Designing a minibinder against a PqqD family protein

A phenylalanine, flanked by an alanine and a glutamate, projects from a strand of the target, a PqqD family protein from Micrococcaceae. A helical minibinder of 87 residues is modelled against this strand and the surface around it.

Target sequence: MDKWYRPSGIAFELCEEAVYVLDLRDLQGDLRPRALQGPAAAIWLTLGTVDSPCPELDLVKSVAEEYGMELHEIEGPALDFLRDLESAGLAERMHA

Starting binder: LKERKGFYEERMRGMKLLLEVLLARVKDPELKEKLRELIDELSRIEREYERYVRENEEEKREALEEEVDELLKDIFEFALEIIEAYL

This is the structural model for those sequences.
Amino acid sequence: MDKWYRPSGIAFELCEEAVYVLDLRDLQGDLRPRALQGPAAAIWLTLGTVDSPCPELDLVKSVAEEYGMELHEIEGPALDFLRDLESAGLAERMHA
Amino acid sequence: LKERKGFYEERMRGMKLLLEVLLARVKDPELKEKLRELIDELSRIEREYERYVRENEEEKREALEEEVDELLKDIFEFALEIIEAYL
């Protein structure tokens, strides 16, 4: 089972129901934050750390519970978003 | 939102890194001094938080978490203003 975590070097903060994420590892970037809203913010905030990564099933269950949804309703979209975060370098995974 | 072990440490560490990045790029002496003050404040709070976690001072930890929530929002807004206005 894959476990997921936020890499080091990212600043993030909560404002109302959005999470603003700023990747500080990109020194040539223009320091523009990304806004994550709704389920995307929930997914981002449920990621673990490298020392305590979050099991994929626990992550999906936590988001489903927060939104009152069944696992089958959210699992696909949540996994798709996790892969998008991985492609953007904002989430990493670890095989257990 | 669900909080995990290390959540506040991660947020404070990221914010301090952001302030250090801005300190290196900003030229205005008054902004530099304010950035240094904020970095010093976060460093002191990080040490206090780590002590409360280590010593199982749960009530003090929770009270500090509430202060940190407000502080990080204020610092983040300030940092974004610098990014938009001066960089």

The binder's first helix lies against that phenylalanine, target Phe12, while its N-terminal loop reaches target Leu45 and Thr46, and its third helix covers target Tyr20 and Pro33. All structures and outcomes here are computed predictions, not laboratory measurements. Each step introduces mutations into the current lead, initially the starting binder, and is judged against it.

Step 1. Lys2Arg changes a loop residue that grazes target Glu65, and Leu17Tyr changes a first-helix residue resting on target Gly9 and Leu24. The pair is predicted to destabilize the complex greatly. Arg2 meets target Ser62 and Tyr17 keeps the leucine's partners, so the contacts do not explain a loss this large.

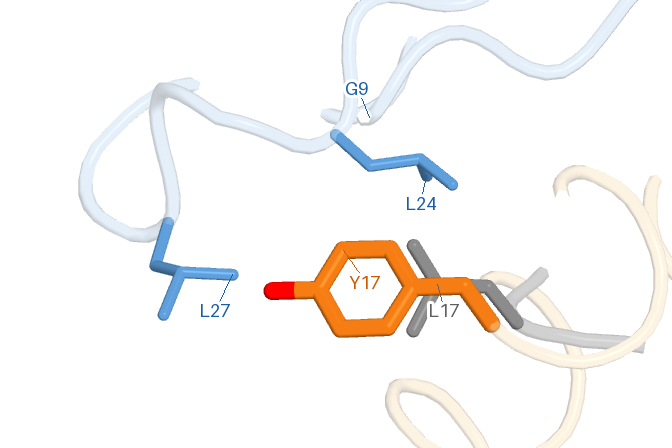
Leu17Tyr near target Gly9, Leu24 and Leu27, with the old side chain gray, the new one orange and target residues blue. Here and below, any dashes link polar atoms that lie close in one sampled model; a bond that most other predictions lack is treated as absent in the text.

Step 2. Glu10His replaces a first-helix residue that forms a salt bridge with target Arg6 and touches Phe12. Phe76Glu replaces a third-helix ring lying against target Glu13 and Tyr20. Severe destabilization is predicted, and the binder cannot be placed reliably. Losing the charge pair and putting a carboxylate beside target Glu13 could both contribute.

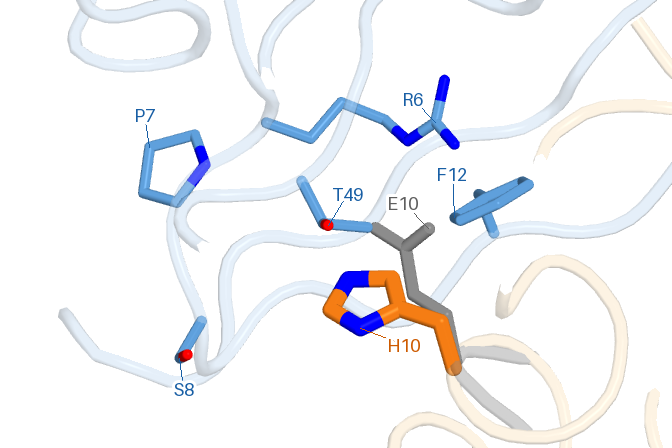
Glu10His, with the variant laid onto the earlier design's pose, near target Arg6, Phe12 and Thr49.

Step 3. Leu18Phe enlarges a first-helix side chain nestled among target Ala11, Leu22 and Leu24, while Leu80Arg alters the third helix's contact with target Pro33. Predicted stability is about unchanged, and the current lead stays. Phe18 keeps the target leucines but loses Ala11, Arg80 lies against target Tyr20, and binder Phe76 picks up Pro33. Gains and losses may roughly cancel.

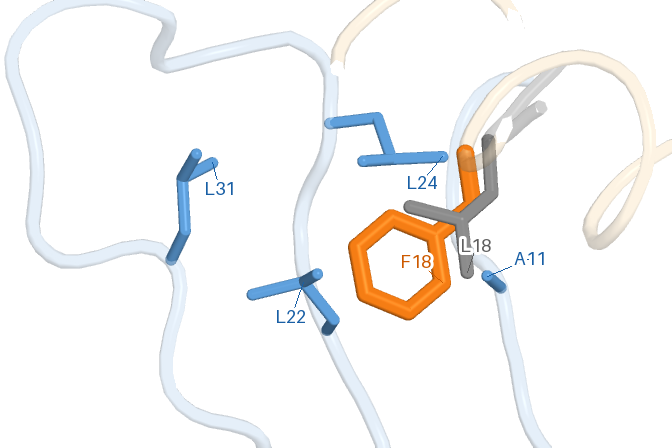
Leu18Phe among target Ala11, Leu22, Leu24 and Leu31.

Step 4. Arg11His is paired with Phe76Leu. The first-helix arginine rests on target Phe12 and forms a salt bridge with Glu13, and the phenylalanine contacts target Glu13 and Tyr20. These mutations are predicted to destabilize the complex sharply, leaving no dependable binding geometry. The shorter side chains may fail to reach their partners, and histidine is usually uncharged.

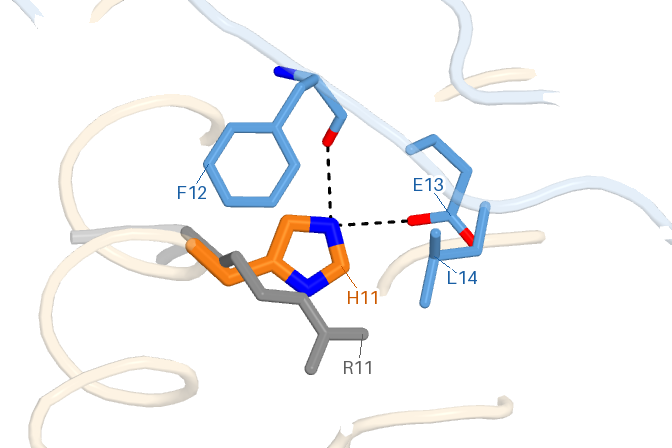
Arg11His beside target Phe12, Glu13 and Leu14.

Step 5. Lys2Asn and Arg11Asn remove positive charges, one at the fringe near target Glu65 and the other against target Phe12 and Glu13. The prediction is a much less stable complex. Asn11 still touches Phe12 but has no salt bridge, Asn2 finds no lasting partner, and binder Leu1 leaves target Leu45. The missing salt bridge is a plausible cause, consistent with step 4, though neither step isolates it.

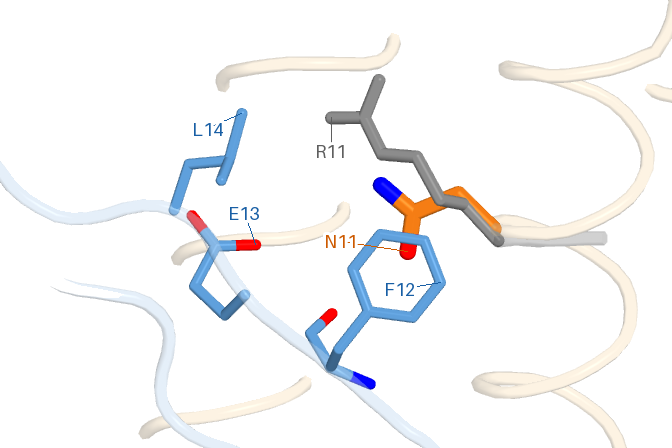
Arg11Asn beside target Phe12, Glu13 and Leu14.

Step 6. Arg25Tyr replaces a first-helix residue that hydrogen-bonds to the backbone of target Leu27 and leans on Leu31. Leu72Asn, in the third helix, replaces one that just brushes target Glu13. Together they are predicted to destabilize the complex. Tyr25 only skims Leu27, while Asn72 gains a hydrogen bond to Glu13. That bond may not repay the lost arginine contacts or asparagine's poorer fit to a helix.

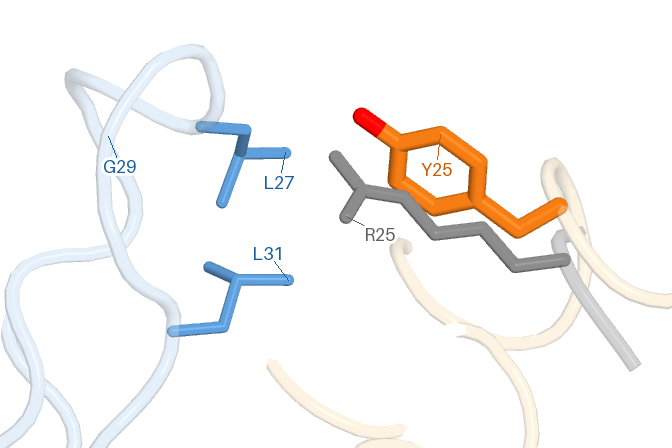
Arg25Tyr near target Leu27, Gly29 and Leu31.

Step 7. Leu1Ala trims the terminal residue lying on target Leu45, and Leu72Phe enlarges the side chain at the edge of target Glu13. The complex is expected to lose stability. Ala1 makes no persistent contact and Phe72 remains peripheral. Lost hydrophobic contact at the terminus is a reasonable explanation, although position 72 may also prefer leucine.

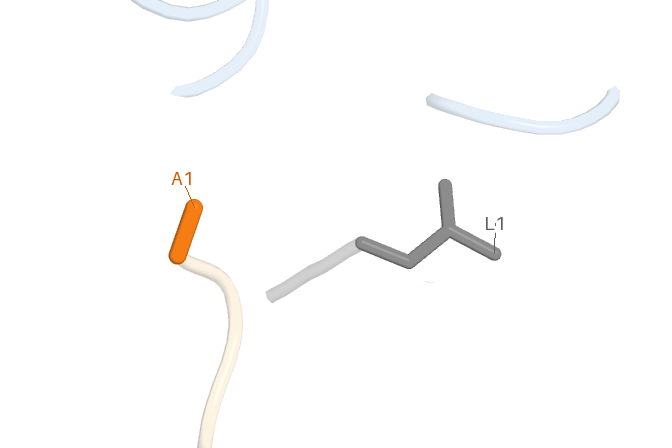
Leu1Ala, with the old binder laid onto the new pose and no target residue close enough to draw.

Step 8. Lys2Arg returns, now with Arg4Pro in the same loop. Lys2 grazes target Glu65, whereas Arg4 hydrogen-bonds to the backbone of target Thr46 and lies against Thr46 and Gly48. This combination is predicted to destabilize the complex. Neither new residue holds on to the target, and binder Leu1 slips off Leu45. Proline cannot donate a hydrogen bond and may also reshape the loop.

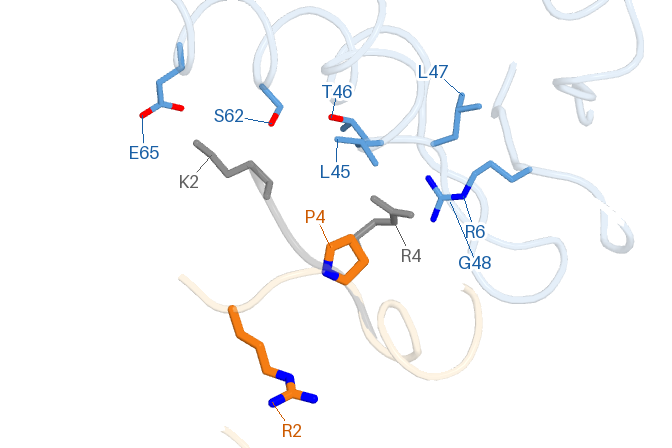
Arg4Pro and Lys2Arg, with target Leu45, Thr46, Gly48, Ser62 and Glu65.

Step 9. Arg4Glu reverses the charge next to target Thr46 and Gly48, and Leu87Ala shortens the binder's last residue, which has no regular target partner. Destabilization is predicted. Neither replacement engages the target steadily. Position 4 is the likelier cause, since a carboxylate cannot donate a hydrogen bond to a backbone carbonyl.

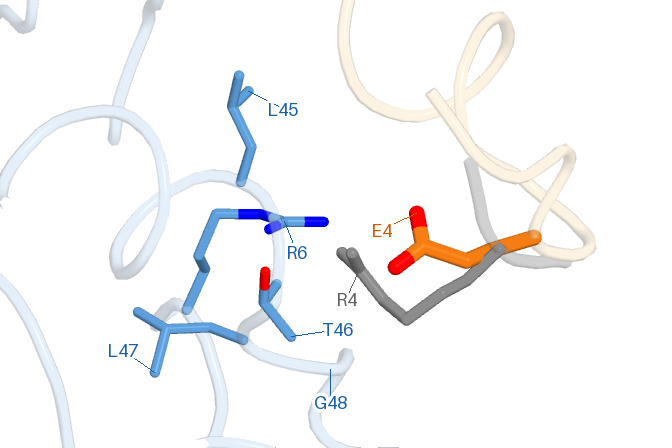
Arg4Glu near target Arg6, Leu45, Thr46 and Gly48.

Step 10. Arg4Gln puts a neutral amide at the contact with target Thr46 and Gly48, and Phe76Tyr adds a hydroxyl to the ring on target Glu13 and Tyr20. The predicted effect is neutral, so neither is adopted. Gln4 hydrogen-bonds to target Arg6 and the backbone of Leu45, and Tyr76 preserves the ring's contacts. Position 4 apparently can do without a charge if it still bonds to this stretch of backbone.

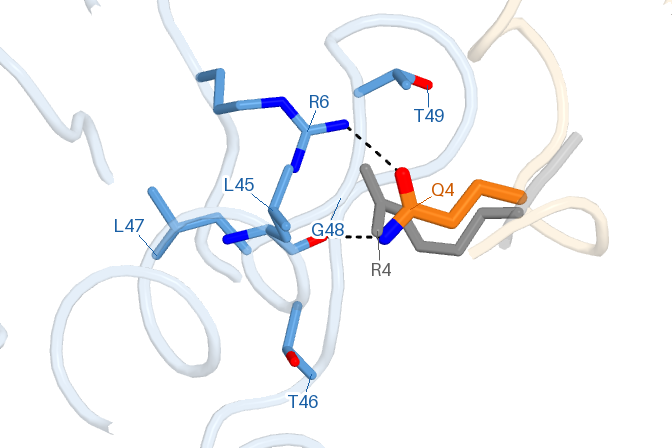
Arg4Gln near target Arg6, Leu45, Thr46 and Thr49.

Step 11. Leu22Trp enlarges a first-helix residue in light contact with target Leu31, while Leu80Lys replaces the leucine on target Pro33. The mutations are predicted to destabilize the complex strongly, and the binder's position becomes uncertain. Because step 3 tolerates a positive charge at position 80, crowding by tryptophan is the more tempting explanation, but it remains unproven.

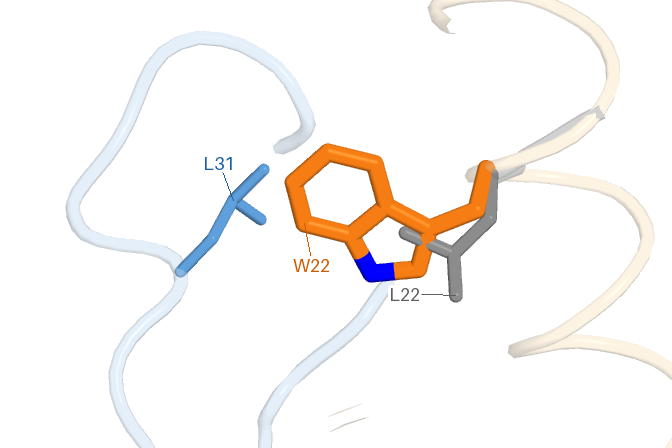
Binder mutation Leu22Trp beside target Leu31.

Step 12. Arg4Lys alters the residue bonded to the backbone of target Thr46, and Glu10Asn alters the partner of target Arg6 and Phe12. Predicted stability falls. Lys4 touches Thr46 but hydrogen-bonds to target Ser62 instead. Asn10 hydrogen-bonds to Arg6 and exchanges Phe12 for target Thr49. These contacts are probably poor substitutes for the backbone bond and salt bridge.

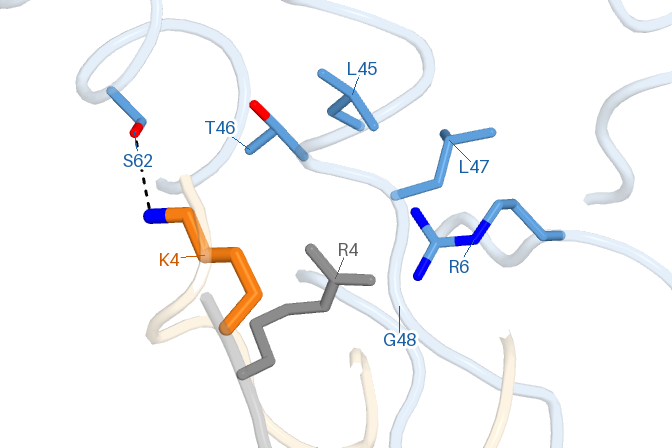
Arg4Lys near target Thr46, Gly48 and Ser62.

Step 13. Arg4Glu now accompanies Leu80Ala, changing the residues that meet target Thr46 and Pro33, respectively. The pair is predicted to destabilize the complex. Glu4 only skims the surface near target Leu45, which binder Leu1 no longer holds. Ala80 falls short of the target, although binder Phe76 reaches Pro33. As in step 9, the glutamate may unsettle the loop.

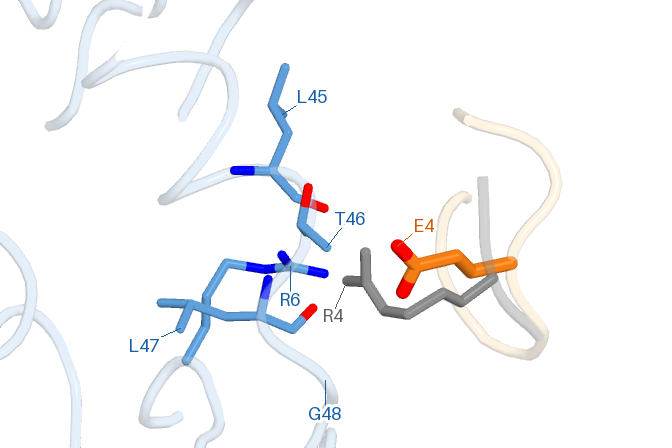
Arg4Glu with target Arg6 and the stretch from Leu45 to Gly48.

Step 14. Glu3Phe replaces a loop residue with no lasting target contact, and Leu17Lys replaces the leucine on target Gly9 and Leu24. This pair is predicted to stabilize the complex, and the variant becomes the current lead. Phe3 brushes target Leu45, Lys17 keeps Leu24, and binder Arg4 and Glu10 gain packing against target Cys54 and Arg6, respectively. A ring may suit the nonpolar surface better than a carboxylate, while lysine can offer Leu24 its methylenes and leave its charge in water. Either mutation could be responsible.

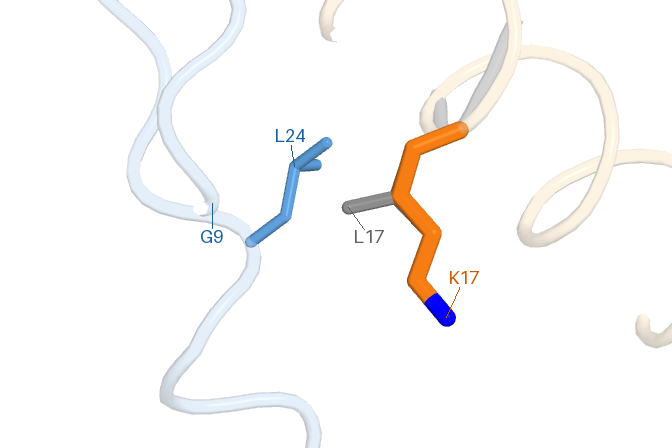
Leu17Lys beside target Gly9 and Leu24.

Step 15. Phe7Met changes a first-helix residue lying against target Phe12 and Leu45, and Leu64Phe changes a third-helix residue with no steady partner on the target. Further stabilization is predicted, and both mutations join the current lead. Met7 keeps the ring's partners, and Phe64 stays off the interface. Binder Leu1 gains target Leu14, Ala18 and Ala41, while the added packing on Cys54 and Arg6 disappears. Flexible methionine may let the terminus settle closer, though Phe64 could act through the binder's own fold.

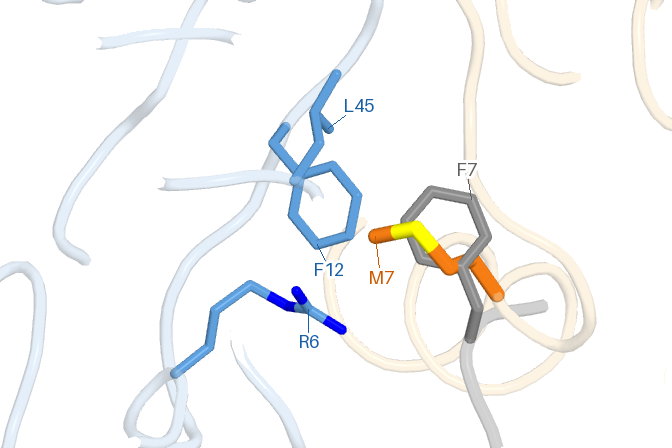
Phe7Met among target Arg6, Phe12 and Leu45.

Step 16. Met15Leu alters a first-helix residue that lightly touches target Ala11 and Phe12, and Arg25Phe removes the arginine on target Leu27 and Leu31. The complex is predicted to be about as stable as before, so the current lead is retained. Leu15 grazes Ala11, Phe25 has no persistent partner, and the N-terminal loop loses contacts with target Ala42 and Leu45. New packing of binder Met7 on target Arg6, and of Phe76 on target Ala11 and Phe12, may compensate.

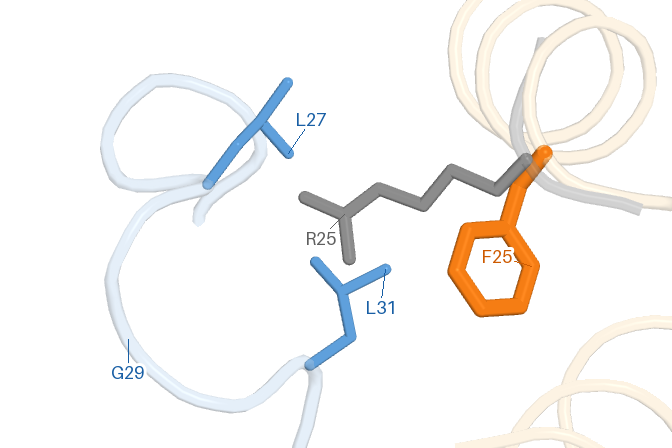
Arg25Phe near target Leu27, Gly29 and Leu31.

The best design overall comes from step 15 and carries Glu3Phe, Phe7Met, Leu17Lys and Leu64Phe. Its complex is predicted to be far more stable than the starting one, and its interface is modelled with confidence.

Final binder: LKFRKGMYEERMRGMKKLLEVLLARVKDPELKEKLRELIDELSRIEREYERYVRENEEEKREAFEEEVDELLKDIFEFALEIIEAYL

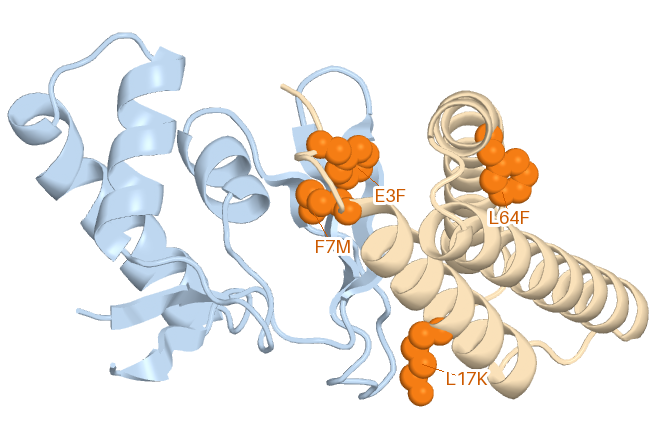
The whole final complex, with the target pale blue, the binder pale orange and the side chains that differ from the start as orange spheres.

The predictions favor nonpolar cover around target Phe12, Leu14 and Leu45, supplied in the final model by binder Leu1, Phe3 and Met7. Beside this patch they favor complementary charges, with binder Glu10 facing target Arg6 and binder Arg11 facing target Glu13. Position 4 appears to need a hydrogen-bond donor that reaches the target helix's backbone. Glutamine is tolerated there, and the final Arg4 bonds to the backbone of target Ala42 and to Thr46, with a salt bridge to Glu66.

Farther along, binder Lys17, Leu18, Val21 and Ile83 lay hydrocarbon over the patch of target Leu22, Leu24, Leu27 and Leu31. An aromatic ring, phenylalanine or tyrosine, is favored at binder position 76 against target Tyr20. Binder positions 18, 25 and 80 accept some substitutions without predicted gain.

Because every mutation is tested with a partner, the cautions are provisional. The predictions argue against proline or glutamate at binder position 4, loss of the charges at 10 and 11, a shortened side chain at 1, removal of the ring at 76, and bulky aromatics at 17 or 22.